Q: The target is a bacterial ABM domain-containing protein: MTIHLRLRVAAARRDEFLAFLRDAVPFYERPGGIRVRLLRDERDPETYIEVIEYASRDAYERDQQRVEHDLEMRARLQRWRALLEGPPVVEVYAEDERSVQPVVEGKS

The starting antibody Fv, numbered sequentially along each chain, is: VH: QVQLKESGPGLVQPSQTLSLTCTVSGFSLTRSDVNWVRQATGRGLEWMGGVYSSGKGDYNSALKSRLTITRDTSKSQVFLKMHSLQSEDTATYYCARIPRYEYFFELPFDAWGQGTTVTVSS VL: DIQMTQSPASLSASLGETVTIECRASEDIYQALAWYQQKPGKSPQLLIYNANDLFTGVPSRFSGSGSGTQYSLKINSLQSEDVASYFCQHDLLLPLTFGGGTKLELK

In silico complex, binder last:
């Protein structure tokens, strides 16, 4: 299960935003089954995507408990929101179970 | 457009149970949290509790022992049931929405019902 | 629980004046603060979220500021339609709590 958080950060705040994430990402990943990456749009340097990968739906549901009730998580999310230009766009993806690999010619 | 409307009895006797309904339109209960907030005359606003877009609920600990909030997503309705009413429960009761933009982003209450006044008379 | 304290409880001002309403949290709320306007006989309406972000459709004469435990709402160039009660609210943790309100009247 993968979440994209598409967001904007003003250029003047870029260093503060990156420093925030370097401190926050270890906290986000601490429970296990959570991996966070940051992508930056090469053509629009104020646009980013935070990619959050959950190993299972259980990992996602446990993290939602932190998001909803944990003081340190909510404080970090408030600081995160304060660094953004407007609200983030949230997109949720699951891996497609069908392979996109080329058809292998073989004898059956 | 986004709308919420409270309905229920205006007058209730002490020790009875209050039942209120919030009927919503213009949004799905599976994509927003709906909460109840009350306002007594001459007193501030008090958050009572709510139901998340997931269907899970949370309550103000002061009211939790006598308060139940449930929903019916197919009818676009949220329900408040509160037992053992007393005179200090006289208030205007609002339902209000917290929009949830796909798991991680919330606004505060961006839409409120018109409110319904409940009087608990002895 | 986080307690919210508003001041003043009431104030009177003239059209065109700038007014400021204060809100103090009992502990750091990390700018998880909203402001609501409640006109007489009406339900509250959201003005400001995240301490300083204007909600859609709210006039730019409203602004919010603050951090830590101290926050304020400013109304520039007061209009007659701004006669209302104003409430702050934190949304950091449950329970959500509101300030006691500020009643704004015209002189």
């Amino acid at each position: 299960m993968t979440i994209h958080l598409r967001l904007r950060v003003a250029a003047a705040r870029r260093d503060e935003f990156l420093a925030f994430l370097r401190d926050a990402v270890p906290f986000y990943e601490r429970p296990g089954g959570i991996r966070v990456r940051l992508l930056r749009d090469e053509r629009d340097p104020e646009t980013y995507i935070e990619v959050i990968e959950y190993a299972s739906r259980d990992a996602y549901e446990r993290d939602q408990q932190r998001v909803e009730h944990d003081l340190e998580m909510r404080a970090r999310l408030q600081r995160w929101r304060a660094l953004l230009e407007g609200p983030p766009v949230v997109e949720v993806y699951a891996e497609d179970e069908r392979s996109v690999q080329p058809v292998v010619e073989g004898k059956s | 457009q986004v709308q919420l409307k409270e309905s229920g009895p205006g007058l209730v006797q002490p020790s009875q149970t209050l039942s209120l309904t919030c009927t919503v339109s213009g949004f799905s209960l599976t994509r927003s949290d709906v909460n109840w907030v009350r306002q007594a005359t001459g007193r501030g606003l008090e958050w009572m509790g709510g139901v998340y877009s997931s269907g899970k609920g949370d309550y103000n600990s002061a009211l939790k022992s006598r308060l139940t909030i449930t929903r019916d997503t197919s009818k676009s309705q949220v329900f408040l049931k509160m037992h053992s009413l007393q005179s200090e429960d006289t208030a205007t009761y609002y339902c209000a929405r917290i929009p949830r933009y796909e798991y991680f982003f919330e606004l505060p209450f961006d839409a409120w019902g018109q409110g319904t006044t409940v009087t608990v008379s002895s | 629980d986080i307690q919210m304290t508003q001041s003043p409880a009431s104030l009177s001002a003239s059209l065109g004046e700038t007014v400021t309403i204060e809100c103090r949290a009992s502990e750091d709320i990390y700018q998880a603060l909203a402001w609501y306007q409640q006109k007489p006989g009406k339900s509250p309406q959201l003005l400001i979220y995240n301490a300083n972000d204007l909600f859609t459709g709210v006039p730019s004469r409203f602004s919010g500021s603050g951090s830590g435990t101290q926050y304020s709402l400013k109304i520039n160039s007061l209009q007659s339609e701004d006669v209302a009660s104003y409430f702050c609210q934190h949304d950091l943790l449950l329970p959500l709590t509101f300030g006691g309100g500020t009643k704004l009247e015209l002189k």

A: All structures and outcomes here come from computed predictions, not binding measurements.

Q: Light Y30, in CDR-L1, packs against the target's A75, Q78 and R79. Does the Y30->A mutant bind more poorly than the starting design?

A: Yes, predicted binding is far worse, with no reliable pose. Alanine probably cannot replace the broad surface the ring lays against this helix.

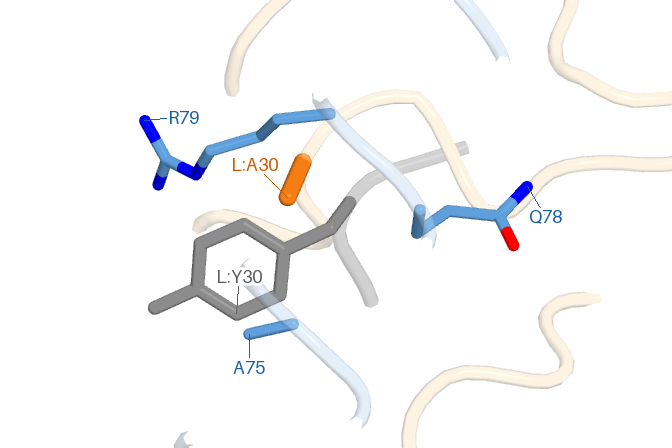
Light Y30->A beside target A75, Q78 and R79, with old side chains gray, new ones orange and the target blue. The close-ups each come from a single predicted structure, whose polar contacts are dashed; some don't hold up in repeat predictions, and the text doesn't count them.

Q: Would light Y30->D, at the same spot, hurt the antibody's grip?

A: Yes, it is predicted to weaken greatly, leaving the pose uncertain. Aspartate could in principle pair with target R79, but apparently cannot make up for the lost packing.

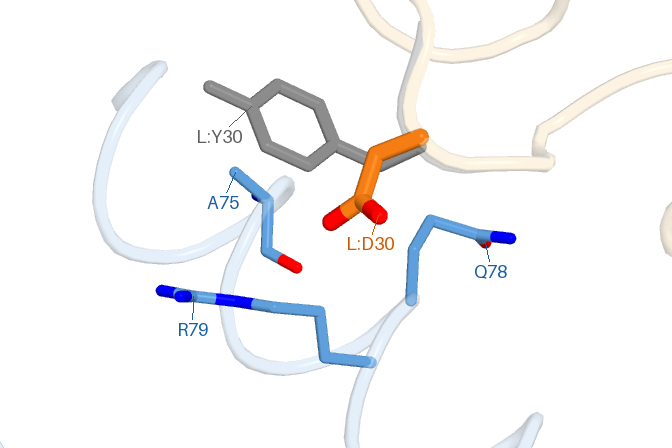
Light Y30->D beside target A75, Q78 and R79.

Q: Heavy Y101 grazes target V90, while light L92 packs on target L71 and R74 and hydrogen-bonds to R74 through its backbone. Does heavy Y101->S with light L92->M improve binding?

A: No, the prediction is much worse, without a dependable pose. Losing a ring or loosening leucine's fit could each be responsible.

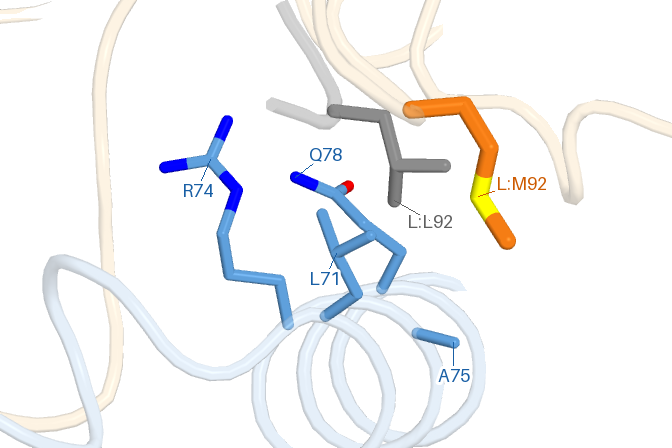
Light L92->M beside target L71, R74, A75 and Q78.

Q: Heavy Y103, in CDR-H3, touches target Y60 and V92, with a backbone hydrogen bond to Q64. Light I29 has no steady contact, and light L93 rests on target L71. Is heavy Y103->N with light I29->V and L93->K likely to hurt?

A: Yes, badly, and the model finds no convincing pose. Two packing residues turn polar, which may be the cost, though no mutation is isolated.

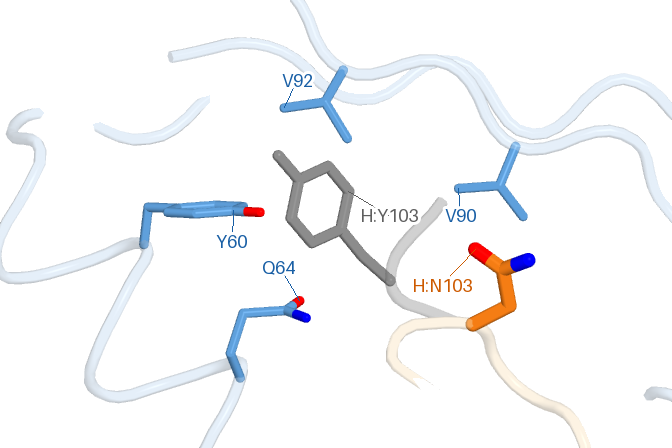
Heavy Y103->N beside target Y60, Q64, V90 and V92.

Q: Heavy F105 lies against target R81, P87 and P88, and light A32 against target Q78. Is a mutant with heavy F105->T, light A32->V and light L93->N weaker?

A: Yes, far weaker by prediction, with no trustworthy pose. Lost nonpolar contact or crowding at light 32 could explain it.

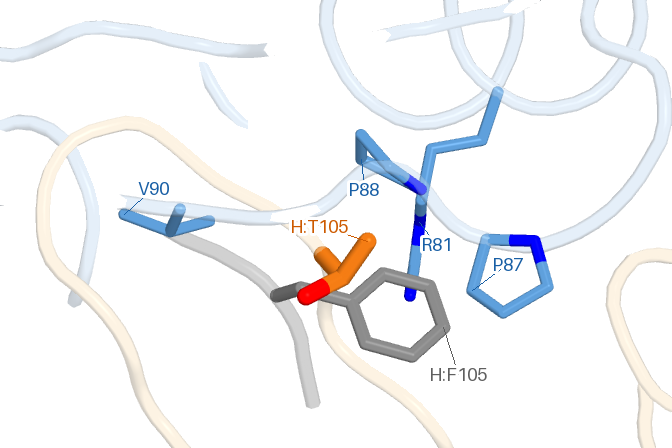
Heavy F105->T beside target R81, P87, P88 and V90.

Q: Would light L93->T alone, next to target L71, loosen the grip?

A: Yes, the predicted loss is large and the pose unresolved. Threonine is shorter and partly polar, so it probably covers the target's leucine poorly.

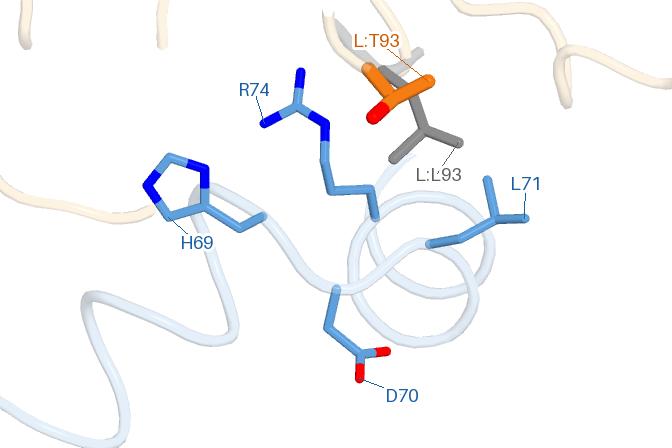
Light L93->T beside target H69, D70, L71 and R74.

Q: Heavy F104 sits among target L5, I52 and V67, its backbone hydrogen-bonded to R81. Does F104->Y improve binding?

A: No, it is predicted to be roughly neutral, so it is not kept. Tyrosine packs on target I3, L5, V67 and V90, keeps the backbone bond and adds hydrogen bonds to Y54 and Q64. Heavy Y103 loses target Y60, however, so gains and losses may cancel.

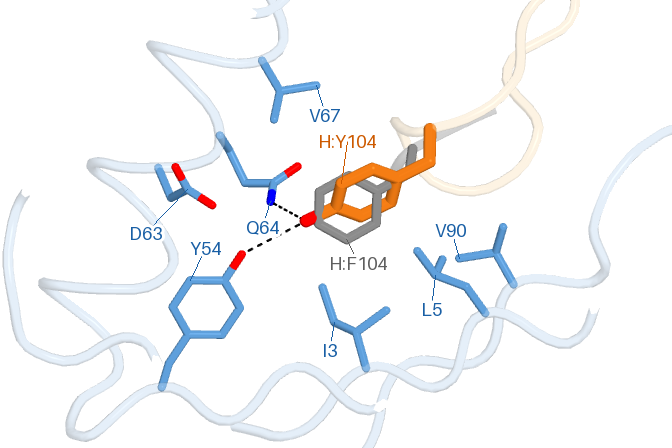
Heavy F104->Y beside target I3, L5, Y54, Q64 and V67.

Q: Heavy Y103 and F104 cover target strand and helix residues, and light Y30 covers the helix around target Q78. Is heavy Y103->L and F104->S with light Y30->L likely to hurt?

A: Yes, computed binding falls sharply, and no clear pose emerges. Removing three rings together probably sacrifices too much packing.

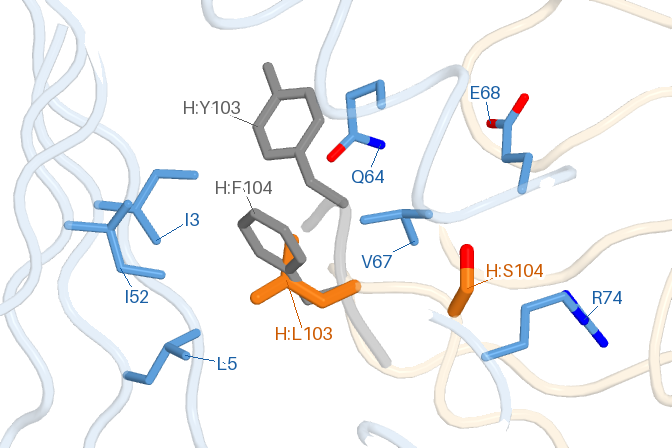
Heavy Y103->L and F104->S near target I3, L5, I52 and V67.

Q: Heavy D58 hydrogen-bonds to target H69. Does combining heavy D58->K and F104->N with light Y30->A give poorer binding?

A: Yes, far poorer in the model, with no reliable pose. Light Y30->A is very costly alone, so this says little about the other two.

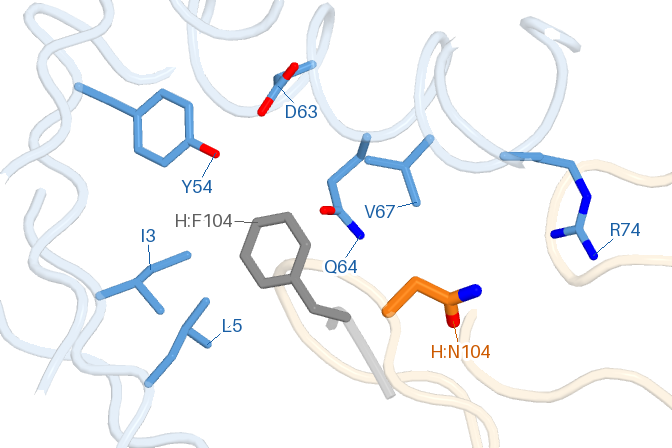
Heavy F104->N near target I3, L5, Y54 and V67.

Q: Would heavy Y103->V, by target Y60 and V92, with light L92->S, by target L71 and R74, hurt the grip?

A: Yes, a large drop is predicted, and the pose is uncertain. Both side chains shrink, plausibly leaving gaps at two separate patches.

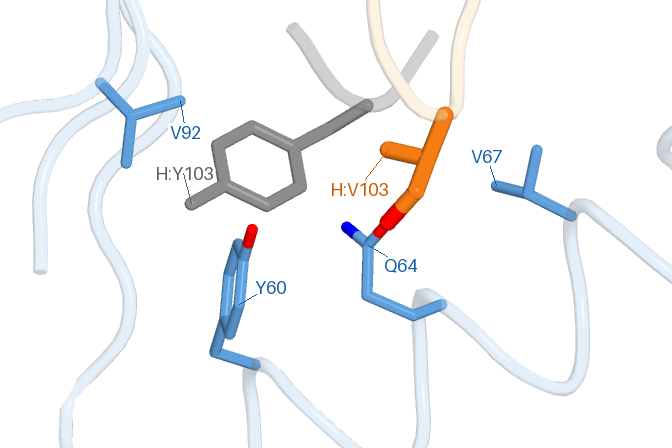
Heavy Y103->V beside target Y60, Q64, V67 and V92.

Q: Heavy S54, in CDR-H2, has no steady contact, and heavy E102 packs on target V90. Does S54->R with E102->D improve binding?

A: Yes, predicted binding improves, making this the best design so far, and both mutations carry forward. Heavy R54 packs against target E68 and forms a salt bridge with it. Heavy D102 only brushes V90, and heavy F105 loses target P88. The new charge pair is a plausible cause, though not isolated.

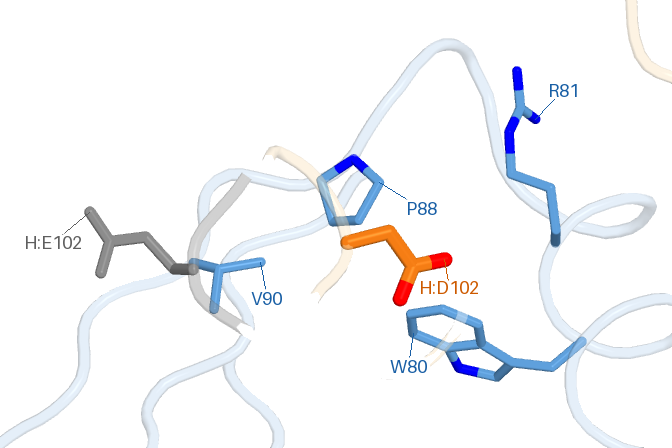
Heavy E102->D near target W80, R81, P88 and V90.

Q: Now heavy R54 pairs with target E68, heavy Y103 touches target I3, Y60 and Q64, and light Y30 touches target A75 and Q78. Is heavy R54->K and Y103->L with light Y30->L likely to hurt?

A: Yes, it is predicted to trail the best design so far. Light L30 keeps both contacts, but heavy K54 merely grazes target E61, and heavy L103 fits loosely. Heavy R100 takes up a salt bridge with E68, while heavy D58 loses target H69 and light L92 its packing on R74. Similar charge or greasiness apparently does not guarantee a similar fit.

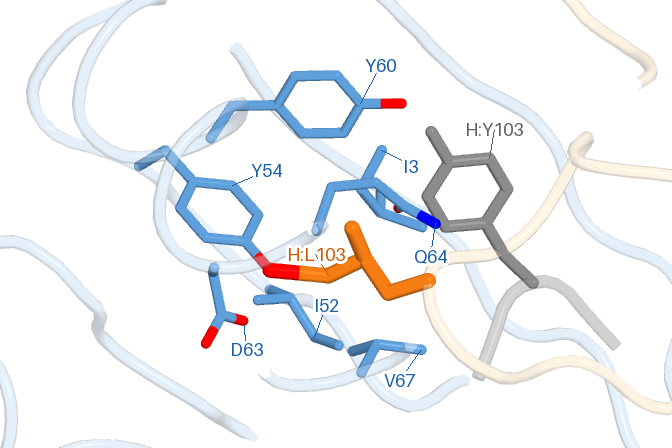
Heavy Y103->L near target I3, I52, Y54, Q64 and V67.

Q: Heavy Y101 still skims target V90, and light Y30 packs on target A75 and Q78. Is heavy Y101->V with light Y30->N weaker than the best design so far?

A: Yes, much weaker by prediction, with no dependable pose. That fits the earlier small replacements at light 30, though heavy V101 may contribute.

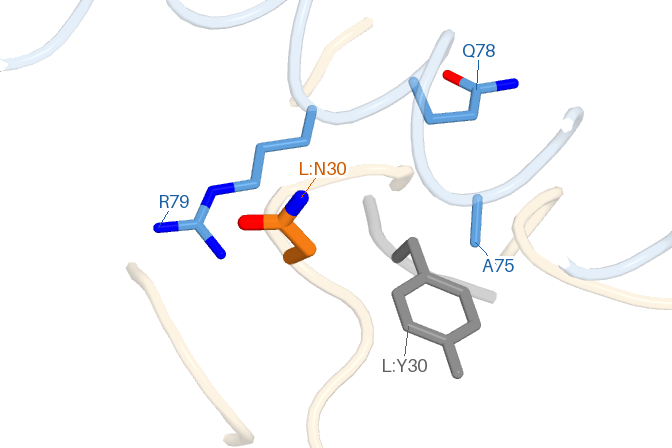
Light Y30->N beside target A75, Q78 and R79.

Q: Heavy F105 now only brushes target R81, light L93 packs on target L71, and light L94 grazes target H69. Would heavy F105->I with light L93->I and L94->Y hurt the grip?

A: No, it should improve, and all three join the best design so far. Light I93 packs on both H69 and L71, heavy I105 skims target R74, and light Y94 has no steady contact. Heavy R100 gains packing on target E68 as heavy Y52 loses it, and hydrogen bonds from heavy D58 and light D91 disappear. Isoleucine's wider nonpolar contact may help, but these mixed changes do not fully explain the gain.

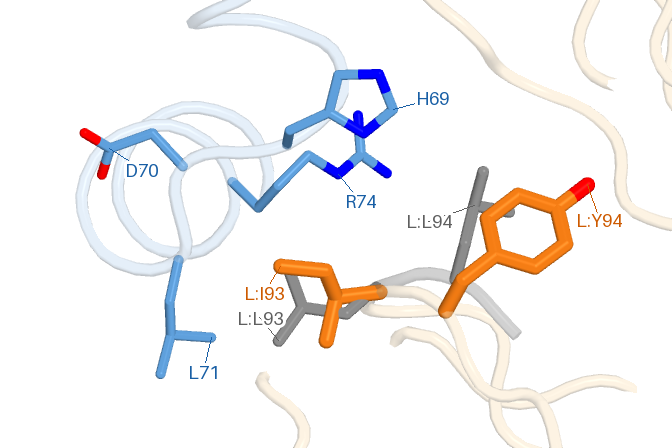
Light L93->I and L94->Y near target H69, D70, L71 and R74.

Q: In this design, heavy F104 lies against target W80, R81 and P88. Does F104->Y improve binding here?

A: Yes, the prediction is better, and this becomes the best design so far. Tyrosine keeps that packing and adds a hydrogen bond to R81, while light D91 regains its backbone bond to target R74. The ring has different neighbours than when this mutation was neutral, which probably explains the different result.

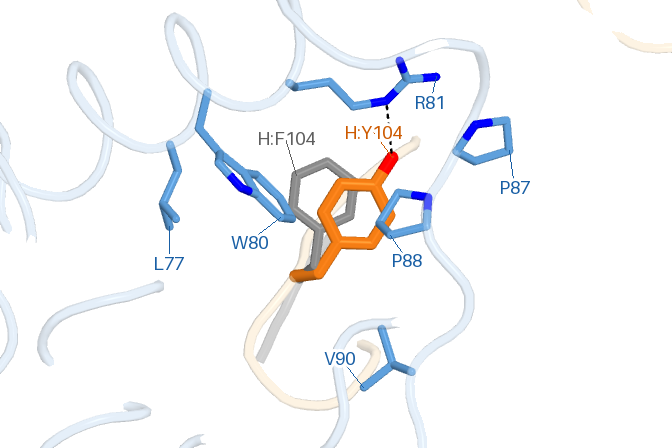
Heavy F104->Y beside target W80, R81, P87 and P88.

Q: Heavy K56 has no steady contact. Light Y30 packs on target A75, Q78 and R79, with a backbone hydrogen bond to Q78. Is heavy K56->N with light Y30->E likely to hurt?

A: Yes, modelled binding is worse. Heavy N56 hydrogen-bonds to target E68, and light E30 forms a salt bridge with R79 while still touching A75 and Q78. But the backbone bond goes, as does light D53's salt bridge with target R81, amid other shifts. The new polar contacts seemingly do not repay those losses.

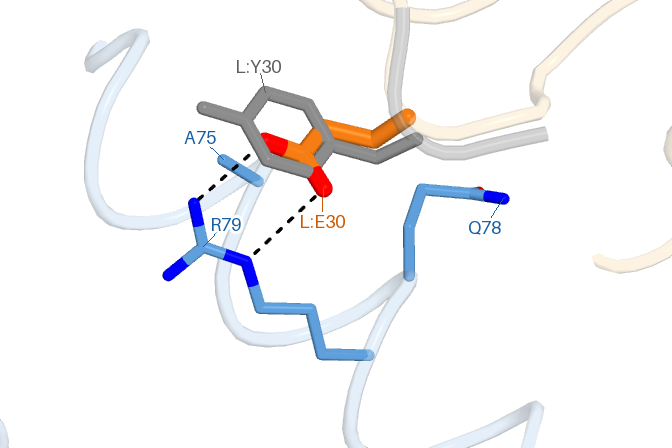
Light Y30->E beside target A75, Q78 and R79.

Q: Heavy R54 bridges target E61 and E68 and touches Q64. Heavy D102 hydrogen-bonds to target Y60 and touches V92. Does heavy R54->H and D102->F with light Y30->R, beside target Q78, bind more poorly?

A: Yes, far more poorly by prediction. Heavy H54 keeps only Q64. Heavy F102 packs on target I3, Y54, Y60 and Q64, perhaps displacing heavy Y103, which loses target I3 and L5. Light R30 retains A75 and the backbone bond but no longer packs on Q78 or R79. Lost salt bridges, crowding and a positive charge near R79 could all contribute.

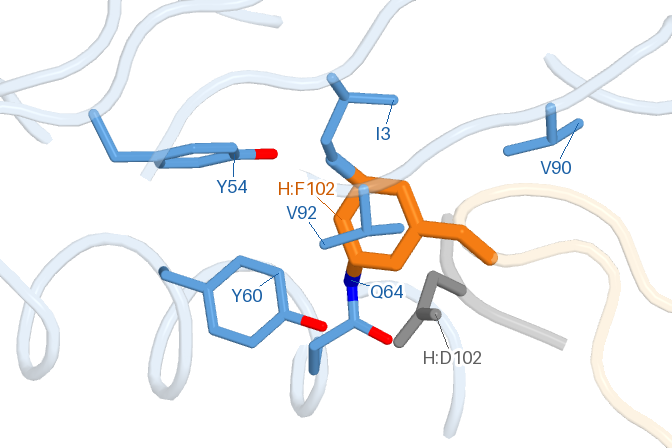
Heavy D102->F beside target I3, Y54, Y60 and Q64.

Q: Which design is best overall?

A: The one with heavy S54->R, E102->D, F104->Y and F105->I, plus light L93->I and L94->Y. Its predicted binding is far better than the start's, with a confidently modelled interface: VH: QVQLKESGPGLVQPSQTLSLTCTVSGFSLTRSDVNWVRQATGRGLEWMGGVYSRGKGDYNSALKSRLTITRDTSKSQVFLKMHSLQSEDTATYYCARIPRYDYYIELPFDAWGQGTTVTVSS VL: DIQMTQSPASLSASLGETVTIECRASEDIYQALAWYQQKPGKSPQLLIYNANDLFTGVPSRFSGSGSGTQYSLKINSLQSEDVASYFCQHDLIYPLTFGGGTKLELK

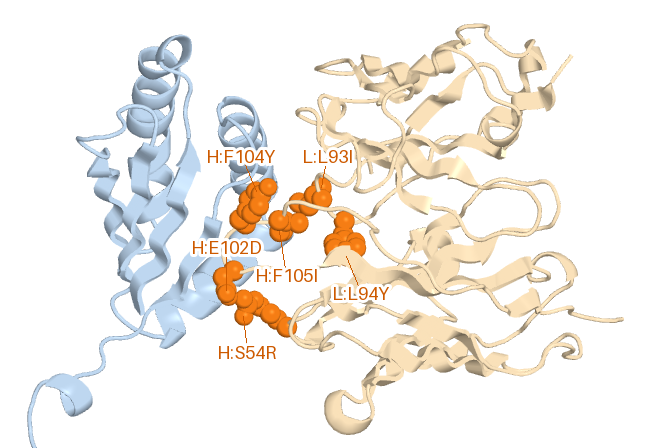
The final complex, with the target pale blue, the antibody pale orange and changed side chains as orange spheres.

Q: What does this target want from a binder?

A: The predictions favor aromatic packing flanked by matched charges. Heavy Y103 fills the target's nonpolar patch of I3, L5, I52 and V67, and heavy Y104 lies on W80, R81 and P88, hydrogen-bonding to R81. Light Y30 covers target A75, Q78 and R79, while the nonpolar light L92 and I93 cover L71, with backbone bonds from light D91 and L92 to R74. Around these, heavy R54 pairs with target E61 and E68, heavy E106 and light D53 pair with target R81, and the small heavy D102 hydrogen-bonds to target Y60.

The predictions disfavor replacing light Y30 or putting a polar residue at light 93. Shrinking heavy 103 or 104, or giving up arginine at heavy 54, also looks unfavorable, though that evidence comes only from combined mutations.